The target was a DUF1893 domain-containing protein from Bacillota.

Target sequence: MKDIELAKDTLEKENLSLVIVKDGKILFRSADKGIKPIYNAVLQSEKNFKGSSIADKVTGKAAALLCKCLDIKRLFTEIISEGAINVLENSHIIFTYDKAIPYIKNRDMTDVCPIEKIAQYIDEPEVLISKISEFLENIRKSS

Starting binder: VRVRLSRRNARRLRRDHRADRPEAEAWLRRRGEPIPPDPPEDGPTFSEAFLTAFLSFLFDKSLR

The two are predicted to dock like this:
Amino acid sequence: MKDIELAKDTLEKENLSLVIVKDGKILFRSADKGIKPIYNAVLQSEKNFKGSSIADKVTGKAAALLCKCLDIKRLFTEIISEGAINVLENSHIIFTYDKAIPYIKNRDMTDVCPIEKIAQYIDEPEVLISKISEFLENIRKSS
Amino acid sequence: VRVRLSRRNARRLRRDHRADRPEAEAWLRRRGEPIPPDPPEDGPTFSEAFLTAFLSFLFDKSLR
Repeated sequence: MKDIELAKDTLEKENLSLVIVKDGKILFRSADKGIKPIYNAVLQSEKNFKGSSIADKVTGKAAALLCKCLDIKRLFTEIISEGAINVLENSHIIFTYDKAIPYIKNRDMTDVCPIEKIAQYIDEPEVLISKISEFLENIRKSS
Repeated sequence: VRVRLSRRNARRLRRDHRADRPEAEAWLRRRGEPIPPDPPEDGPTFSEAFLTAFLSFLFDKSLR
């Protein structure tokens, strides 16, 4: 079984949002929503995700930039944004998707998702990581 | 610290900042946050303080 097939199968069977597989082993899984799963994978510095395969539910520009940061080999996602496609087409990542959408909307369907709103201006993964860290930290403190 | 954006993204950010500046400044004042200097009228670089303030505003606005 190919790593990408194991990742896709695991995503569906366990009703997850993100699965990372390398060398036939599941290295990361999460059912959490939004940017948190892929962002938390980036924070796991002791794990080497280089050359891995990812199955994702929804991939926006922010998630695509983080996939580049992880140096993954393959991505499958059920839903992908135009911004994510642009990022991935300028990368080494082999990607497939079920459906493309212009942008990922907020919960009220009135505007772009908050993370995608800030990611639209950012092309460098390190800058994006810094801003995500700041914004997630501020949410935690105010809760 | 200075952050470099692509030419396209720098122009988009300036455009969007011009459109939302009064609301963004009011939001910062309500939070007791400093209002950073405006970015230069052109060029690819922005202060980290400006980006943090304006992107924080946009992030909060998108949550509503």

Every structure and binding effect described here was predicted by computation, and none was measured.

The first candidate carried Phe59Tyr in the binder's second helix, where the phenylalanine lay against the target's Pro114, Ile115, Ile118, Phe135 and Ile139. It came out behind in the prediction, so the starting design remained the template, the best design so far on which each candidate was built. No reliable pose emerged, but a hydroxyl is probably costly to bury in such a nonpolar patch.

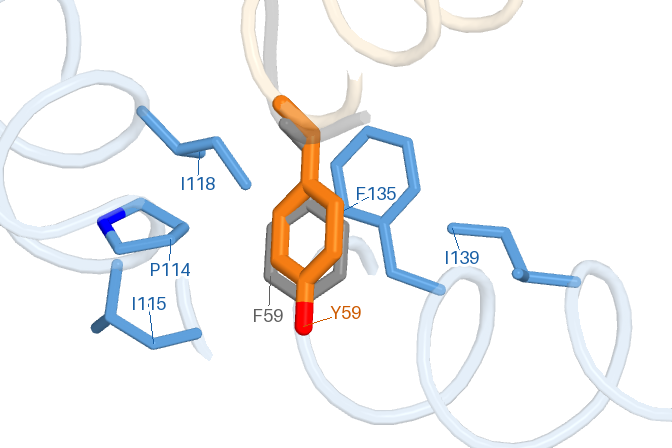
Phe59Tyr, with the old side chain in gray, the new one in orange, and target Pro114, Ile115, Ile118, Phe135 and Ile139 in blue. Dashes in these pictures mark polar contacts in a single prediction; the text follows the consensus of the predictions, so the two can differ.

Asp16Glu lengthened a first-helix residue that touched and hydrogen-bonded to target Tyr121. The prediction put it far behind the template. Its placement was uncertain, though with the charge unchanged, the hydrogen bond may have depended on aspartate's shorter reach.

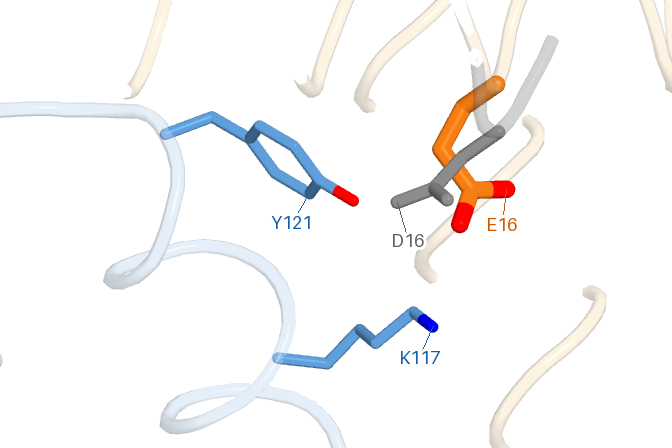
Asp16Glu beside target Lys117 and Tyr121.

Next was Asn9Tyr/Glu48Val/Arg64Gln. In the first helix, Asn9 had rested on target Tyr121 and hydrogen-bonded to Asp123, while Glu48 sat near the target's like-charged Glu134 and the terminal Arg64 had no lasting partner. This candidate came out far behind and could not be placed reliably. Losing the asparagine's hydrogen bond was one plausible cause, but the three mutations were not separated.

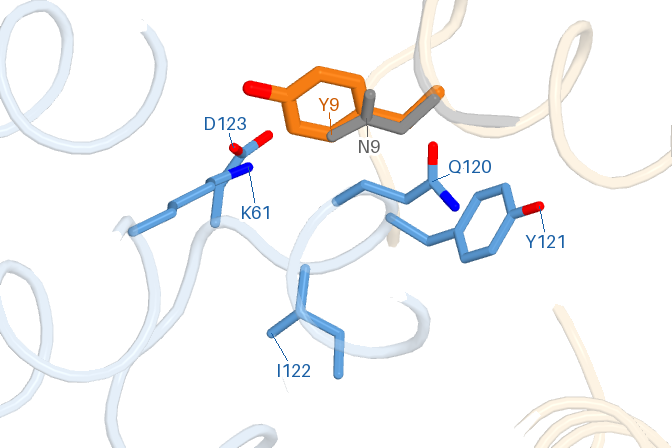
Asn9Tyr laid onto the template's pose, near target Tyr121 and Asp123.

Phe59Tyr/Asp60Glu changed the ring in the target's nonpolar patch along with its neighbor, which made no consistent contact. The pair finished behind the template. As with tyrosine alone, there was no dependable pose, suggesting that Glu60 did not make up for the hydroxyl.

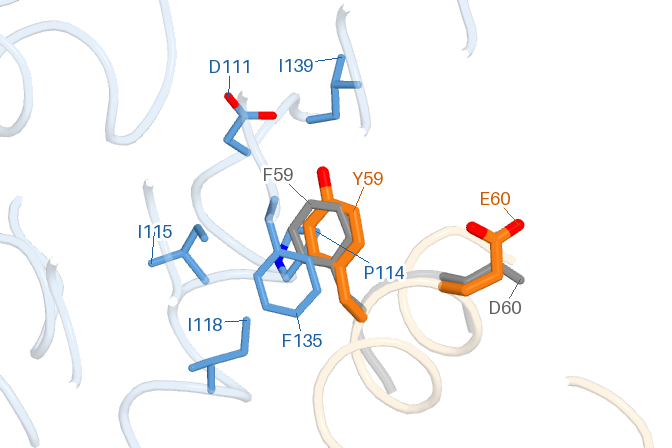
Phe59Tyr/Asp60Glu with target Asp111, Pro114, Ile115, Ile118, Phe135 and Ile139.

Ser56Trp replaced a second-helix serine that only grazed target Phe135. It came out ahead in the prediction and became the template. The indole lay against target Phe135 and Asn138, likely extending the buried area beside the binder's Phe59 to surface that serine was too small to cover.

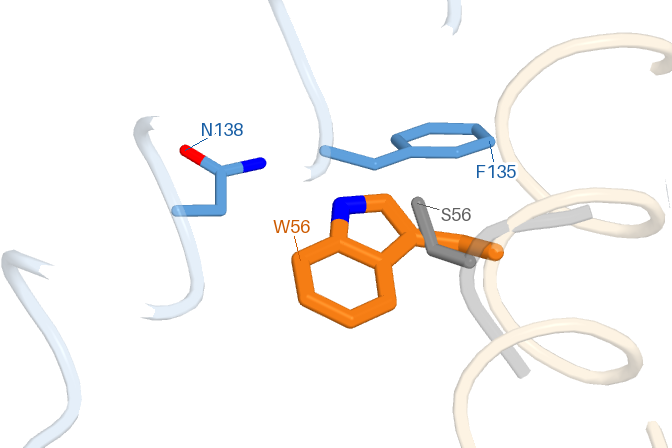
Ser56Trp with target Phe135 and Asn138.

Leu5Thr/Asn9Val/Arg12Leu altered three residues around target Tyr121. Leu5 brushed it from a loop, and the other two leaned on it. Asn9 also hydrogen-bonded to that tyrosine's backbone and to target Asp123, and Arg12 to the backbone of target Gln120. The candidate fell far behind, with no clear binding mode. Valine and leucine side chains cannot form those bonds, which may have contributed.

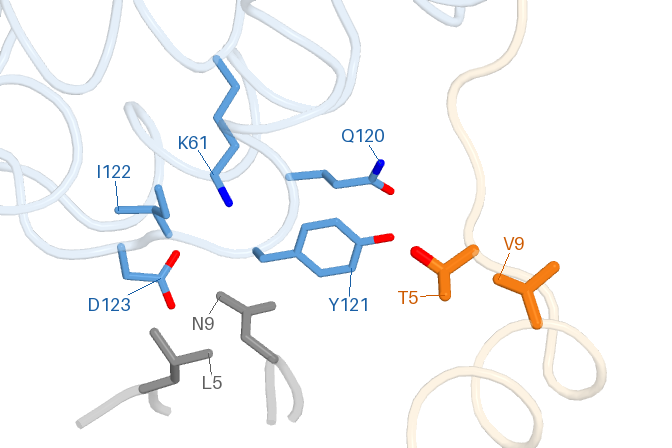
Leu5Thr/Asn9Val laid onto the template's pose, near target Gln120, Tyr121 and Asp123.

In Val3Ile/Ser6Asp, the valine on the binder's strand had touched target Val127, and the loop serine had hydrogen-bonded to target Asp123. The prediction placed this pair ahead, and both mutations were carried forward. Ile3 still met Val127, binder Leu55 gained contact with target Ile122, and binder Glu48 was no longer close to target Glu134. Asp6, however, put a negative charge next to Asp123. Better packing may have outweighed that repulsion, although neither mutation could be credited alone.

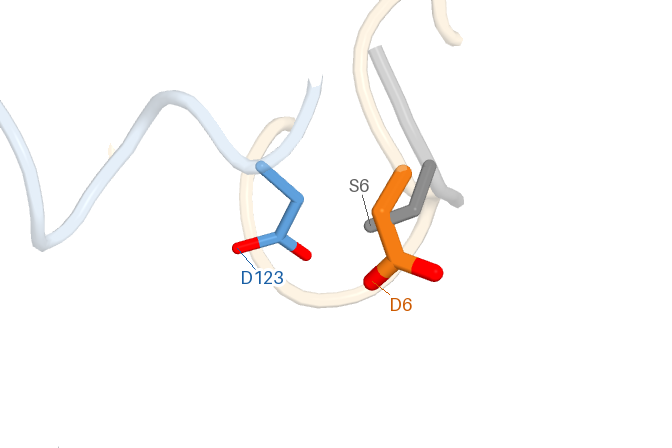
Ser6Asp beside target Asp123.

Trp56Asn/Ser62Gly removed the indole from target Phe135 and Asn138, along with a second-helix serine that touched target Pro114 and bonded through its backbone to Asn106. It came out far behind the template. The pose was unresolved; lost aromatic packing and a helix loosened by glycine were both plausible causes.

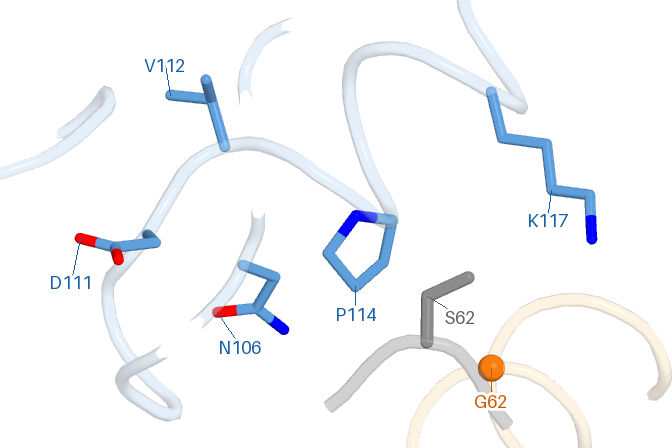
Ser62Gly among target Asn106, Asp111, Pro114 and Lys117.

Phe59Ile put a branched aliphatic residue where the ring had spanned the target patch from Pro114 to Ile139. This landed far behind in the prediction. Ile59 reached only target Ile118, and the binder shifted: its Trp56 picked up target Glu134, while its Leu55 lost target Ile122 and Phe135. Taken with the tyrosine result, this suggested that the patch needed both the breadth of a ring and a fully nonpolar side chain.

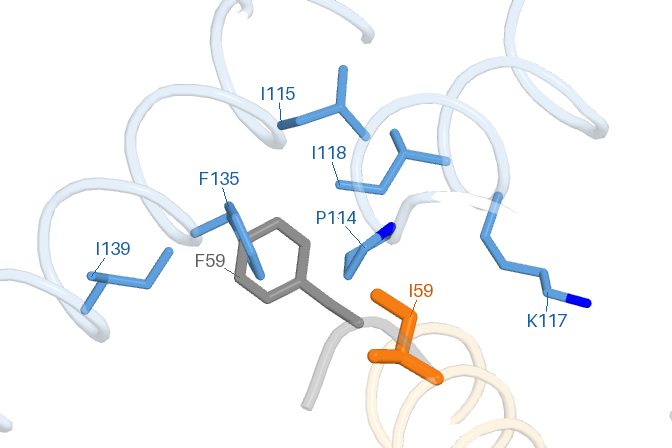
Phe59Ile with target Pro114, Ile115, Ile118, Phe135 and Ile139.

Asp6Asn/Leu55Val/Arg64Ala followed. Asp6 had been near target Asp123, Arg64 now rested on target Asp108, and Leu55 in the second helix sat among the target's Ile118, Tyr121, Ile122 and Phe135. The candidate came out far behind and gave no trustworthy pose. Any relief of charge repulsion was perhaps outweighed by shortening the other two side chains.

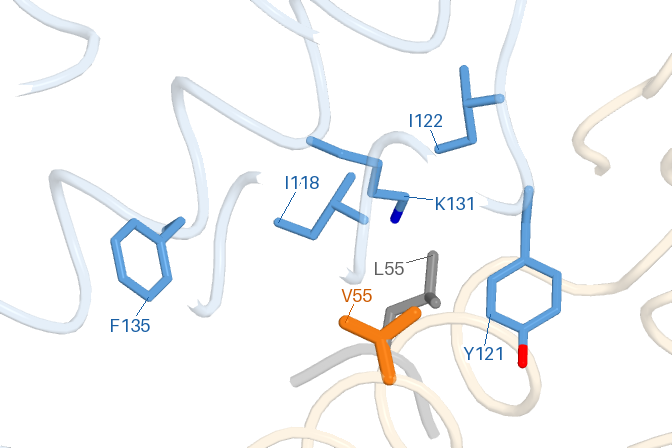
Leu55Val with target Ile118, Tyr121, Ile122 and Phe135.

Pro22Ala changed a first-helix residue with no regular target contact. In the prediction it trailed far behind, with its placement uncertain. The contacts did not explain this, though the proline may have helped shape the binder's own fold.

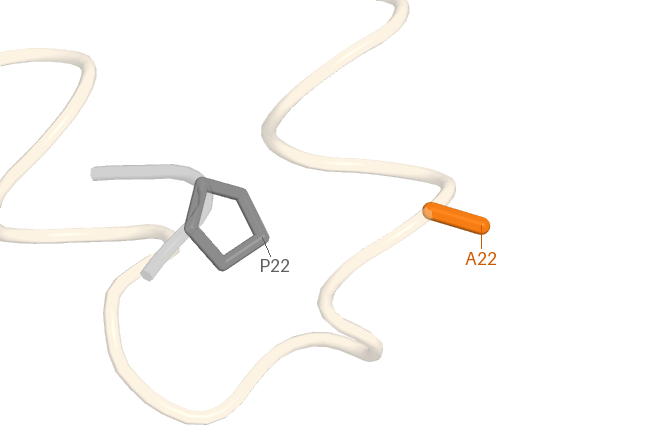
Pro22Ala laid onto the template's pose, with no target residue near enough to draw.

Ala24Phe/Glu33Leu/Leu63Arg combined first-helix and loop positions that had no stable target partner with Leu63, which touched target Pro114 and Ile139 from the second helix. It came out ahead and became the template. Arg63 kept both contacts, presumably through its aliphatic stem, while Phe24 and Leu33 stayed out of the interface. The backbone of binder Arg64 gained a hydrogen bond to target Asn106, and binder Leu55 lost target Ile122. A better-seated tail could have helped, as could changes within the binder's fold.

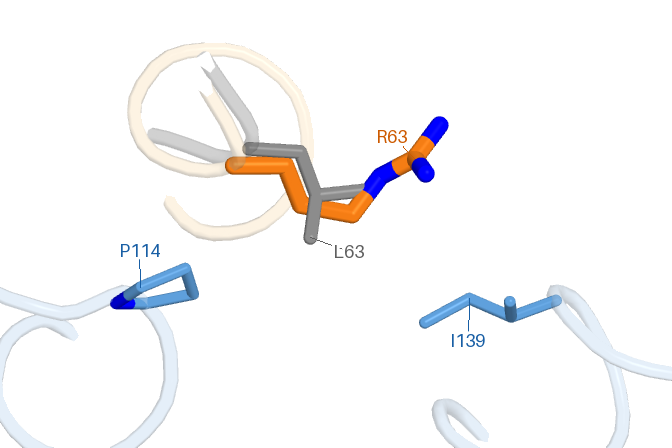
Leu63Arg with target Pro114 and Ile139.

In Leu5Tyr/Arg64Lys, the leucine had skimmed target Tyr121, Glu124 and Val127, and the arginine's backbone had bonded to target Asn106 and the backbone of Asp108. The prediction left this pair far behind, without a settled pose. Lysine could in principle keep those bonds, so crowding by tyrosine was a possibility, though neither mutation was tested alone.

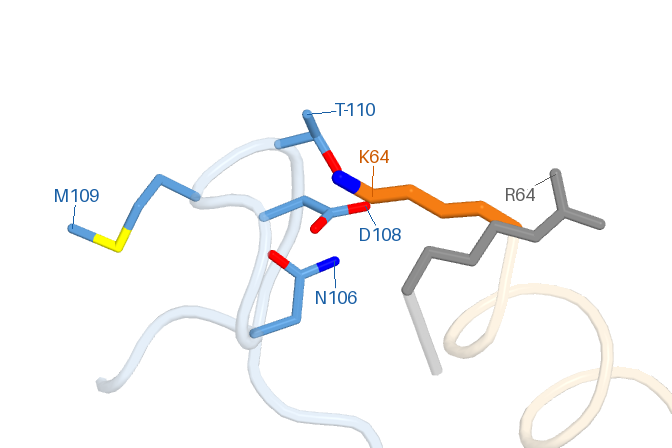
Arg64Lys laid onto the template's pose, near target Asn106 and Asp108.

Asn9Trp/Thr52Phe/Ser62His enlarged three small polar residues. Asn9 had bonded to target Tyr121 and Asp123, Thr52 in the second helix had bonded to target Lys131, and Ser62 was tucked against target Asp111, Pro114 and Lys117. This candidate ended far behind the template. No convincing complex was modelled, and the rings may have both displaced hydrogen bonds and crowded the interface.

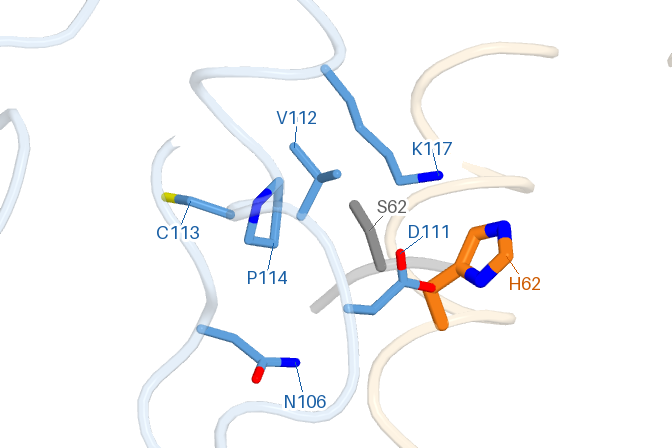
Ser62His among target Asn106, Asp111, Pro114 and Lys117.

Leu13Phe/Asp16Met changed two first-helix residues lying against target Tyr121, to which the aspartate also hydrogen-bonded. It came out far behind in the prediction, and its position was poorly defined. Methionine likely gave up that bond, and phenylalanine may have been too bulky beside the tyrosine.

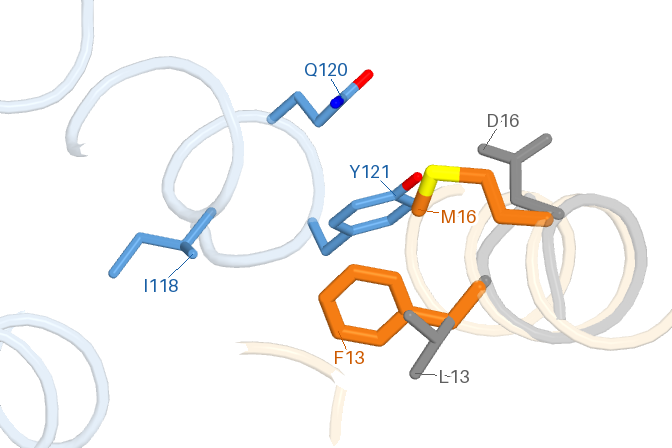
Leu13Phe/Asp16Met laid onto the template's pose, near target Ile118, Gln120 and Tyr121.

Arg12Met/Asp16Ile/Ser62Met replaced the side chains bonded to target Gln120 and Tyr121, plus the serine against target Pro114. The prediction set it far behind, with no reliable pose. Polar anchors were probably lost, and methionine may not have fitted the serine's space.

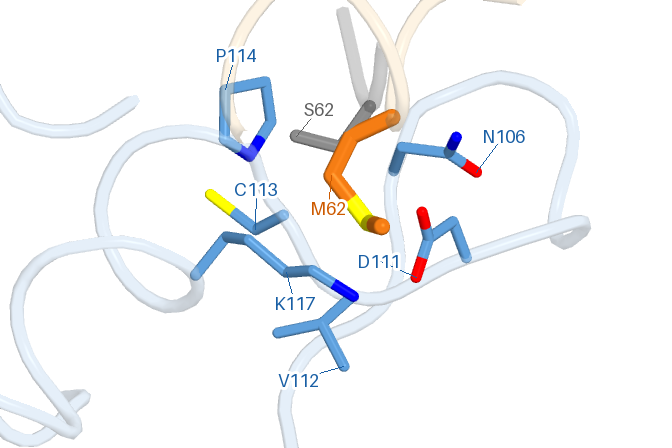
Ser62Met laid onto the template's pose, near target Asn106, Asp111, Pro114 and Lys117.

The best design overall carried Val3Ile/Ser6Asp/Ala24Phe/Glu33Leu/Ser56Trp/Leu63Arg. It came out far ahead of the starting binder in the prediction, with a confidently modelled interface.

Final binder: VRIRLDRRNARRLRRDHRADRPEFEAWLRRRGLPIPPDPPEDGPTFSEAFLTAFLWFLFDKSRR

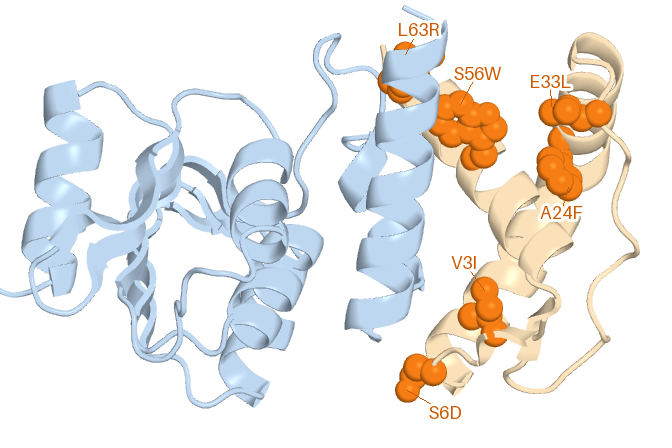
The final complex, with the target in pale blue, the binder in pale orange and the side chains that differ from the start as orange spheres.

For this target, the predictions favored a second helix with a broad nonpolar face: phenylalanine at 59 in the target's patch of Pro114, Ile115, Ile118, Phe135 and Ile139, leucine at 55 between that patch and Tyr121, and tryptophan at 56 over Phe135 and Asn138. They also favored surrounding target Tyr121 with the binder's Leu13 and hydrogen-bonding Asn9, Arg12 and Asp16. Single mutations supported the choices at 16, 56 and 59, while the rest were inferred from contacts and combined mutations.

At the edges, the preferred binder had an aliphatic residue at 3 against target Val127, Glu48 and Thr52 paired with target Lys131, a small serine at 62, a long side chain at 63, and a tail whose backbone bonded to target Asn106 and Asp108. The predictions argued against tyrosine or isoleucine at 59, even a slightly longer acid at 16, and combinations that traded polar anchors for bulky or greasy residues. They also favored keeping the binder's Pro22, despite its distance from the target.